Interviewer: The target is an anti-sigma factor antagonist from Amycolatopsis: MRQWPVGCRGATEIAITVRQIDDSAVVVAVRGEIDSTNAEALSGALSAALPGTARMIVDFGEVTFCGSSGLRVLVLAREACAARGTGFLVLPSPVVRRAVTMCELDRVLPLASEDETVTTRLTGHS

The starting minibinder is: MDEEVDRIIRALRGNETDLARRSLDSLFRRVEERRGSPVLRELAELLRRVFSLYEESNSEDDEEYKEFLIRMFADVVRELARFLDR

Predicted starting complex, target first:
Amino acid sequence: MRQWPVGCRGATEIAITVRQIDDSAVVVAVRGEIDSTNAEALSGALSAALPGTARMIVDFGEVTFCGSSGLRVLVLAREACAARGTGFLVLPSPVVRRAVTMCELDRVLPLASEDETVTTRLTGHS
Amino acid sequence: MDEEVDRIIRALRGNETDLARRSLDSLFRRVEERRGSPVLRELAELLRRVFSLYEESNSEDDEEYKEFLIRMFADVVRELARFLDR
Repeated sequence: MRQWPVGCRGATEIAITVRQIDDSAVVVAVRGEIDSTNAEALSGALSAALPGTARMIVDFGEVTFCGSSGLRVLVLAREACAARGTGFLVLPSPVVRRAVTMCELDRVLPLASEDETVTTRLTGHS
Repeated sequence: MDEEVDRIIRALRGNETDLARRSLDSLFRRVEERRGSPVLRELAELLRRVFSLYEESNSEDDEEYKEFLIRMFADVVRELARFLDR
């Protein structure tokens, strides 16, 4: 299990955990607040997790704030996944859903429904 | 730029929306001077939308939503300032 450190002095604290589920899937779980001071650390973690991955799941269930900077990182990650044929899914929190709607990214970012989120977490060892 | 961002945020929290708007106009003028930068235009459009939502929210009792808007606003302004410095 890999921990992704927050890079800068003065950056908002987040915790990033990267977990391989099987030969082909990775879960990148994030806890805390995502803003412009730490979005690059998230981008780095997603980029590092992408090679050799058929499906990337970004778990924002414990994210308590996500600014536009964090959403832009997700959009770029989705694009990178699409370019490689890698599946991409975001497990949101309520605040993340609000941020996505405000930034008009509902049709760009694949957010799991509540049912899909529960199912995905229950089968994360498949 | 950090100081300018802080001034704008303080103006917004103090309901000095005319002061915040005037400070934003300076940033928007600089965006217009950077032709061919779609990221800057997208951030400026988002910033205008979030500011408008905050102005509308002043008649509402949802303090959590107002705080969310201020934090989103601050994040967009910081991103915009970073791209302007490039």

Designer: All structures here, and every judgment of whether binding rises, falls or holds, are computed rather than measured.

Interviewer: The first design makes E42L, R49K and D62N. Only R49 has a steady contact, a salt bridge to the target's E104. Do the edits help, hurt or do nothing?

Designer: They are predicted to help, so this becomes the reference. K49 keeps the bridge and adds the target's C103, while N62 makes no steady contact. L42 now lies against the target's R72 and V75, a plausible source of the gain.

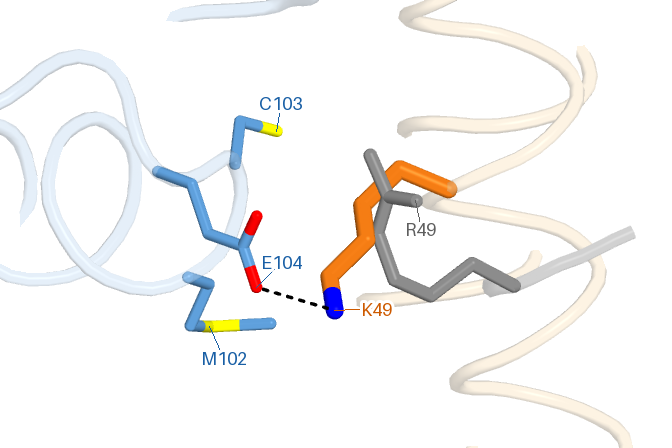
R49K beside the target's M102, C103 and E104, with the old side chain gray, the new one orange and target residues blue. The close-ups each come from a single predicted structure, whose polar contacts are dashed; the text follows the consensus of the predictions, so the two can differ.

Interviewer: Next are L42G, R71I and E79N. L42 covers the target's R72 and V75, while R71 and E79 pair with its E33 and R72. True or false: binding weakens?

Designer: True, and sharply, in the prediction. No reliable complex emerges. Losing a nonpolar contact and both charge pairings together is probably too much.

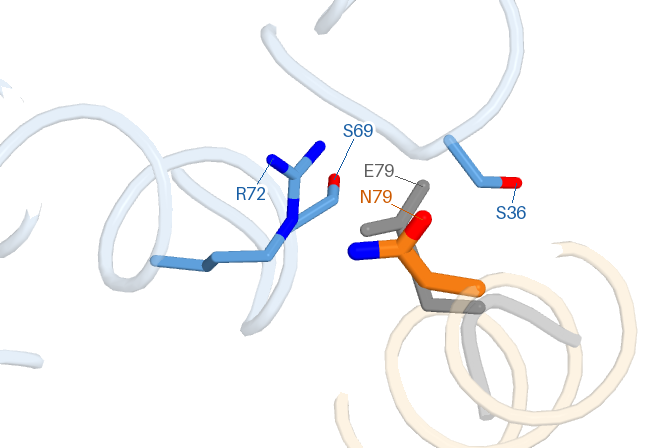
E79N laid onto the reference pose, near the target's S36, S69 and R72.

Interviewer: Is K49E, F68Y and L69V worth synthesizing for tighter binding? K49 pairs with the target's E104, F68 touches its F65 and M102, and L69 grazes M102.

Designer: No, it is expected to bind worse. Y68 adds the target's R98 and V69 changes little, but E49 puts a negative charge beside E104. That repulsion is the likeliest cause.

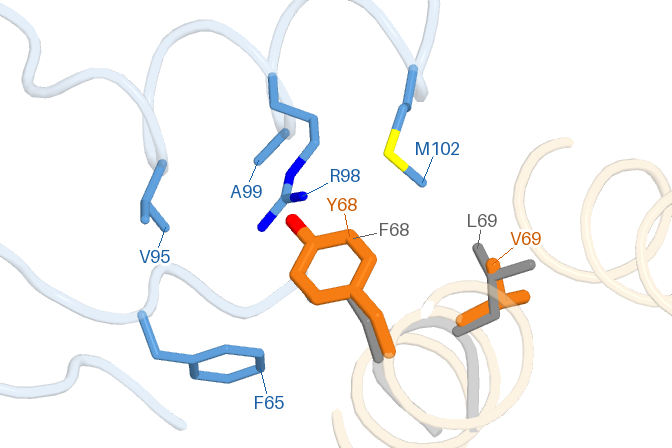
F68Y and L69V with the target's F65, R98 and M102.

Interviewer: Which way does affinity move with L46Y, M72F and D75L? L46 touches the target's C103, M72 sits on its F65 and G67, and D75 hydrogen-bonds to its backbone at S36, S68 and S69.

Designer: Predicted affinity drops steeply, with no dependable pose. Leucine's side chain cannot accept those hydrogen bonds, which may matter most, though the new rings could contribute.

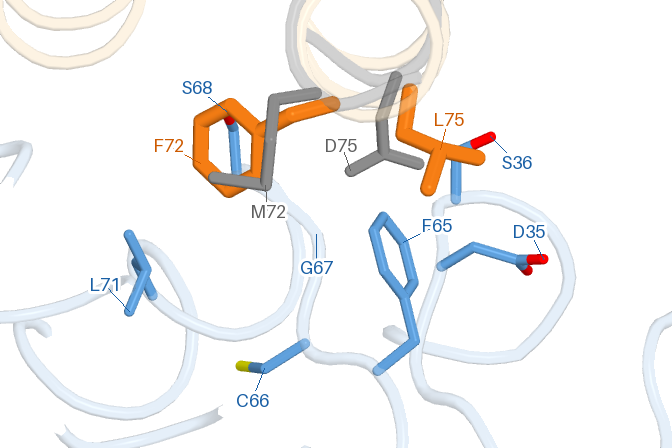
D75L and M72F overlaid on the reference pose, by the target's S36, F65, G67 and S68.

Interviewer: Rate L43M, V50A and F68A. L43 rests on the target's R72, V50 brushes its S68 and C103, and F68 meets its F65 and M102.

Designer: They hurt badly in the model, leaving the binder's placement uncertain. Removing the ring at 68 probably leaves a nonpolar patch uncovered.

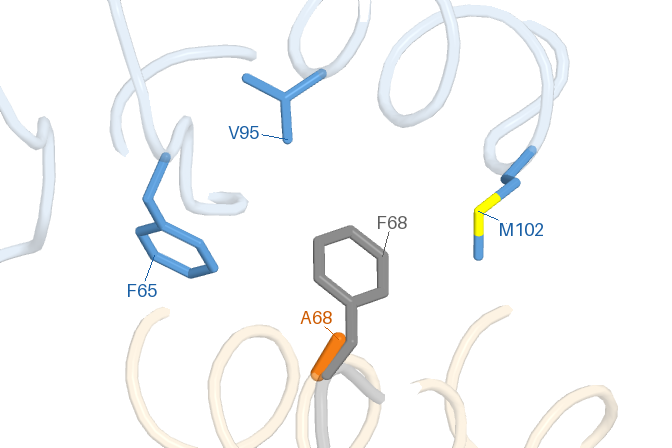
F68A superimposed on the reference pose, with the target's F65, V95 and M102.

Interviewer: Now Y65E, M72K and R82K. Y65 touches the target's R98 and M102, M72 its F65 and G67, and R82 bridges to its E40. True or false: this binds less well?

Designer: True, far less well by prediction, and without a trustworthy pose. Putting charges at 65 and 72, against largely nonpolar surface, is a likely reason.

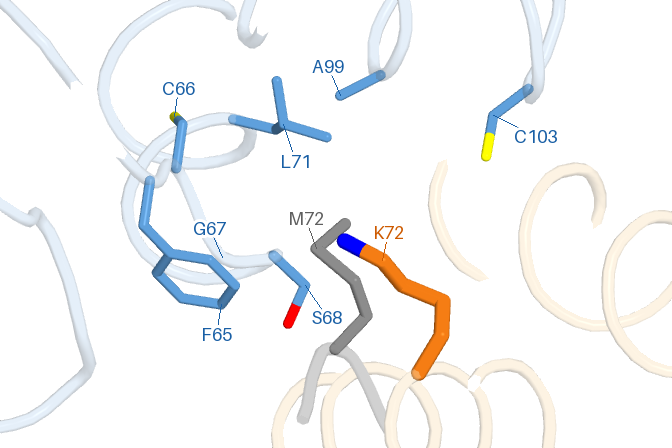
M72K near the target's F65, G67 and S68.

Interviewer: Would you synthesize M72S, D75T and E79A? Those residues currently hold the target's F65 and G67, its backbone at S36, S68 and S69, and its R72.

Designer: No, it probably binds worse. The modelled binder shifts to a different pose, with S72 and T75 against the target's R19. Shortening these helix 4 side chains apparently removes what holds it at the original site.

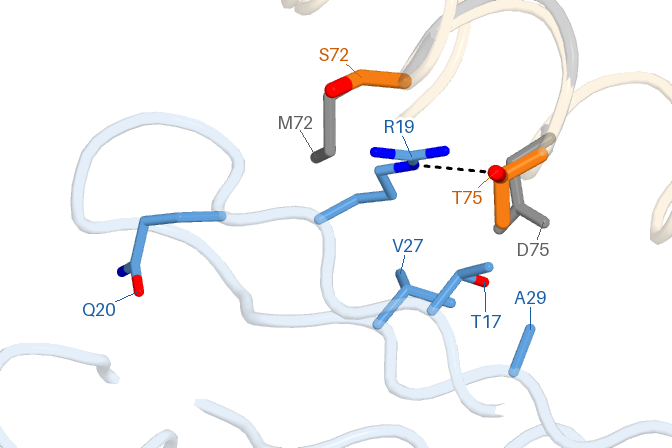
D75T and M72S, with the old binder laid onto the new pose, near the target's T17, R19 and Q20.

Interviewer: Where does affinity go with K49P, L53A and E79D? K49 bridges to the target's E104, L53 touches its M102, and E79 bridges to its R72.

Designer: Downward, as computed. D79 keeps its bridge, but P49 cannot form one, A53 loses M102, and the binder's R82 loses the target's E40. Proline may also strain helix 3.

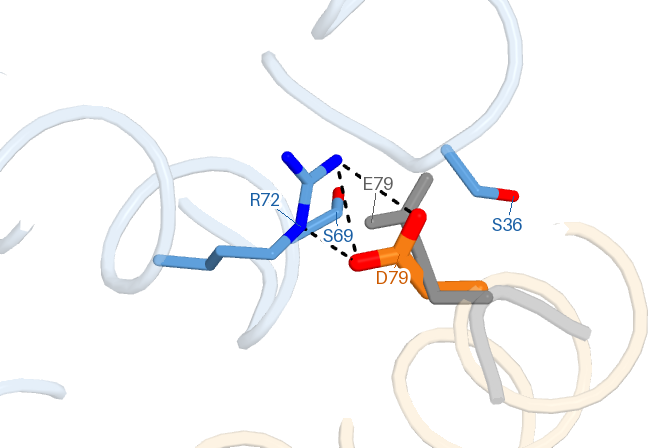
E79D with the target's S36, S69 and R72.

Interviewer: Rate K49F, R71V and R82K. The old residues form salt bridges with the target's E104, E33 and E40, respectively.

Designer: They are predicted to hurt greatly, and no convincing complex forms. Lysine keeps the charge at 82, so the uncharged replacements at 49 and 71 are the stronger suspects.

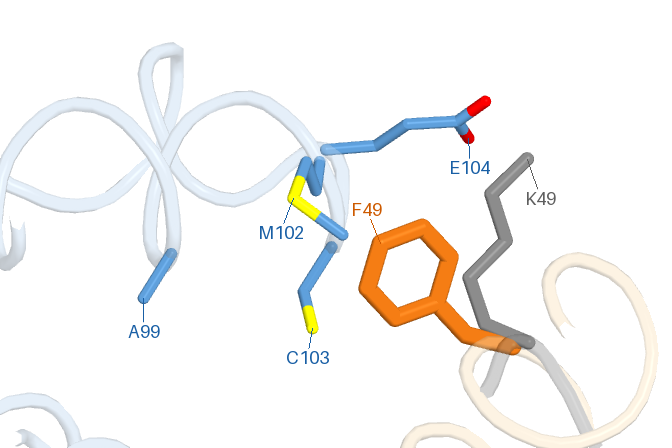
K49F placed on the reference pose, beside the target's M102, C103 and E104.

Interviewer: Take L46M, F68Y and E79D. L46 touches the target's C103, F68 its F65 and M102, and E79 its S36, S69 and R72. True or false: binding suffers?

Designer: False; predicted binding improves, and this is the new reference. Flexible M46 reaches the target's S68, L71 and R72 as well as C103. Y68 adds R98, and D79 keeps the R72 bridge. Those last two edits also appeared in weaker designs, so M46 is the tempting explanation, though it isn't isolated.

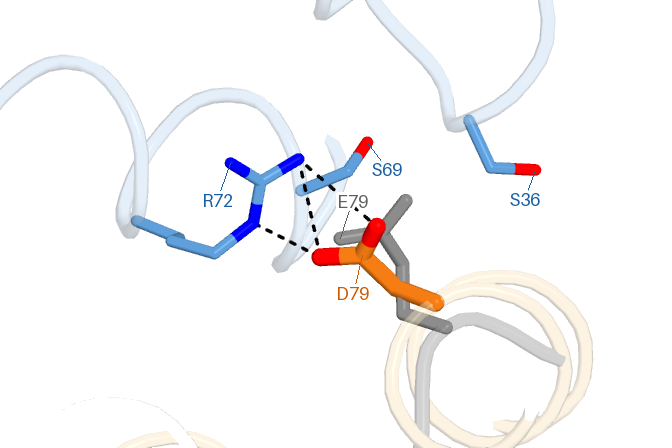
E79D alongside the target's S36, S69 and R72.

Interviewer: Is Y68F, M72P and R82I worth making? Y68 touches the target's F65, R98 and M102, M72 its F65, G67 and M102, and R82 bridges to its E40.

Designer: Probably not; computed binding is about the same, so the reference stays. F68 retains R98 and M102, and P72 retains F65 and M102. The E40 bridge goes, while the binder's R71 gains one to the target's D35. Neither M72 nor R82 seems indispensable.

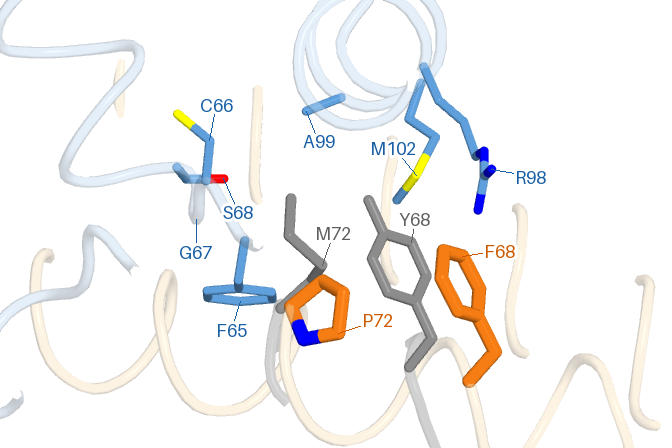
M72P and Y68F with the target's F65, G67, R98 and M102.

Interviewer: Which direction for D2F, L43Y and K49A? D2 has no steady contact, L43 lies on the target's R72, and K49 pairs with its E104.

Designer: Far downward, in the prediction. F2 stays clear of the target. Y43 hydrogen-bonds to R72, but the binder's D79 and F83 stop packing there, and A49 cannot bridge to E104. Either loss could contribute.

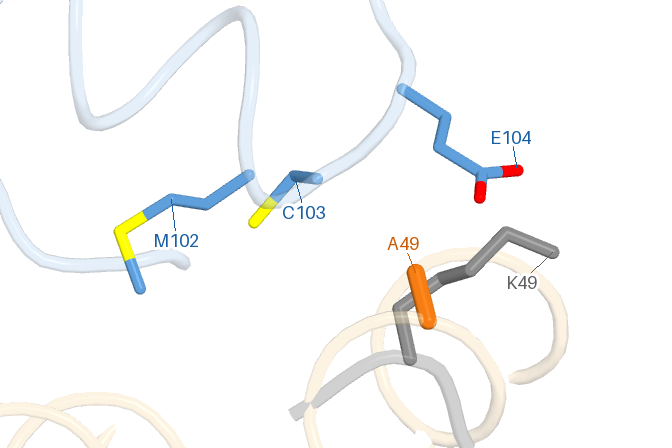
K49A next to the target's M102, C103 and E104.

Interviewer: Rate S23M, L53H and V76A. S23, in helix 2, has no steady contact, L53 touches the target's M102, and V76 its S68.

Designer: They help, by prediction, and carry forward as the reference. M23 remains off the interface, H53 keeps M102, and A76 only skims S68. The binder's M46 gains the target's L105, but the contacts don't clearly explain the improvement.

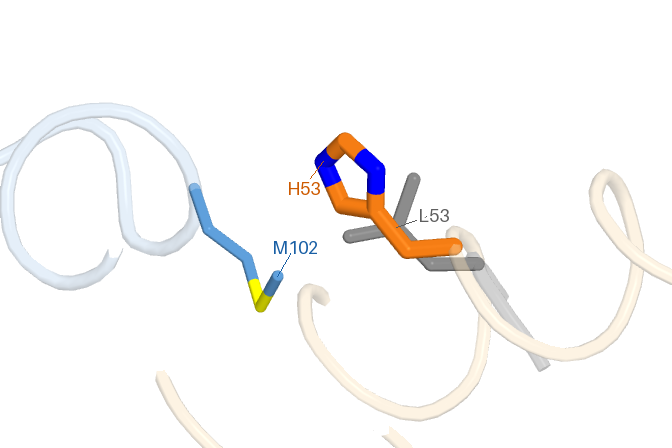
L53H against the target's M102.

Interviewer: Consider L42M, K49L and D79M. L42 covers the target's R72 and V75, while K49 and D79 bridge to its E104 and R72. True or false: binding declines?

Designer: True, as modelled. M42 keeps the same partners, but both bridges vanish, and the binder's L43 and M46 lose R72. A new bridge from the binder's R86 to the target's E40 apparently cannot compensate.

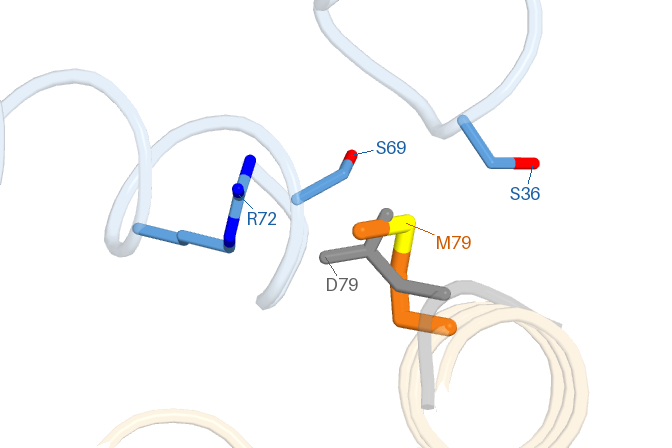
D79M near the target's S36, S69 and R72.

Interviewer: Should I synthesize M72Y, D75T and R86Y? M72 sits on the target's F65 and G67, D75 bonds to its backbone at S36, S68 and S69, and R86 has no steady contact.

Designer: No, it is expected to bind far worse. Y86 makes no steady contact. Y72 spreads across the target's A99, M102 and C103 and bonds to its backbone, but T75 loses the aspartate's hydrogen bonds. Extra packing seemingly cannot replace that network.

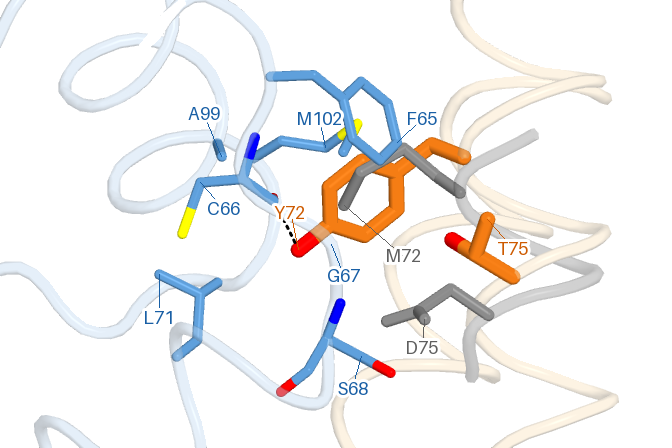
M72Y and D75T with the target's F65, G67, S68 and M102.

Interviewer: How does affinity move with M46L, D79G and R86W? M46 touches the target's S68, L71, R72, C103 and L105, D79 bridges to its R72, and R86 has no steady partner.

Designer: Predicted affinity falls. L46 no longer reaches L71 or R72, G79 cannot bridge, and W86 adds no contact. A looser hold on R72 is the likely cost, and glycine may also destabilize helix 4.

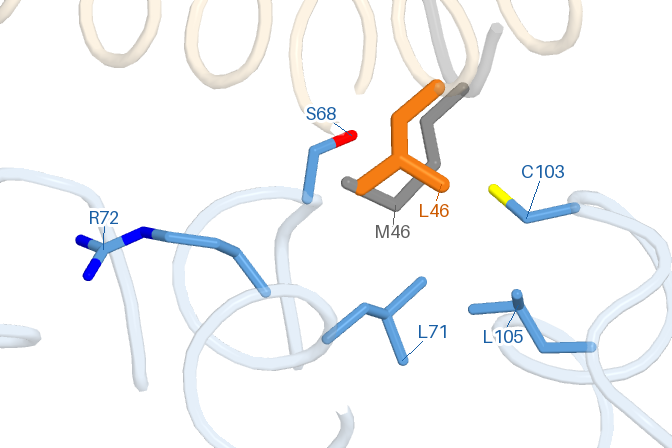
M46L among the target's S68, L71, R72, C103 and L105.

Interviewer: Which design is best overall?

Designer: The one carrying S23M, E42L, L46M, R49K, L53H, D62N, F68Y, V76A and E79D. It is predicted to bind far better than the start, with a confidently modelled interface. Its sequence is: MDEEVDRIIRALRGNETDLARRMLDSLFRRVEERRGSPVLRLLAEMLRKVFSHYEESNSEDNEEYKEYLIRMFADAVRDLARFLDR

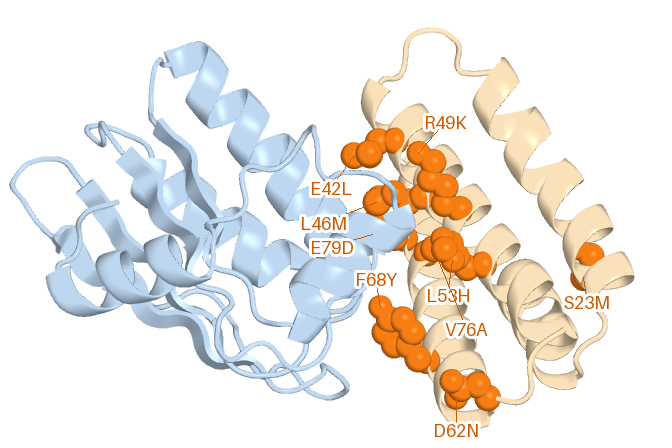
The final complex, with the target pale blue, the binder pale orange and side chains that differ from the start as orange spheres.

Interviewer: What does this target want from a binder?

Designer: The edits came in groups, so each position's role is an inference. On helix 4, the predictions favor aspartate at 75 to hydrogen-bond with the target's backbone at S36, S68 and S69. They favor an aromatic ring at 68 and an uncharged residue such as methionine at 72, covering its F65 and M102. On helix 3, they favor leucines at 42 and 43 against its R72, and methionine at 46 reaching between its L71 and C103.

Around that core, they favor complementary charges: positive at 49 for the target's E104, arginine at 71 for its E33, and an acid at 79 for its R72. Position 82 looks more forgiving. Avoid replacing D75, removing the ring at 68, putting charge on the nonpolar patch, or trading the salt bridges at 49, 71 and 79 for hydrophobic bulk.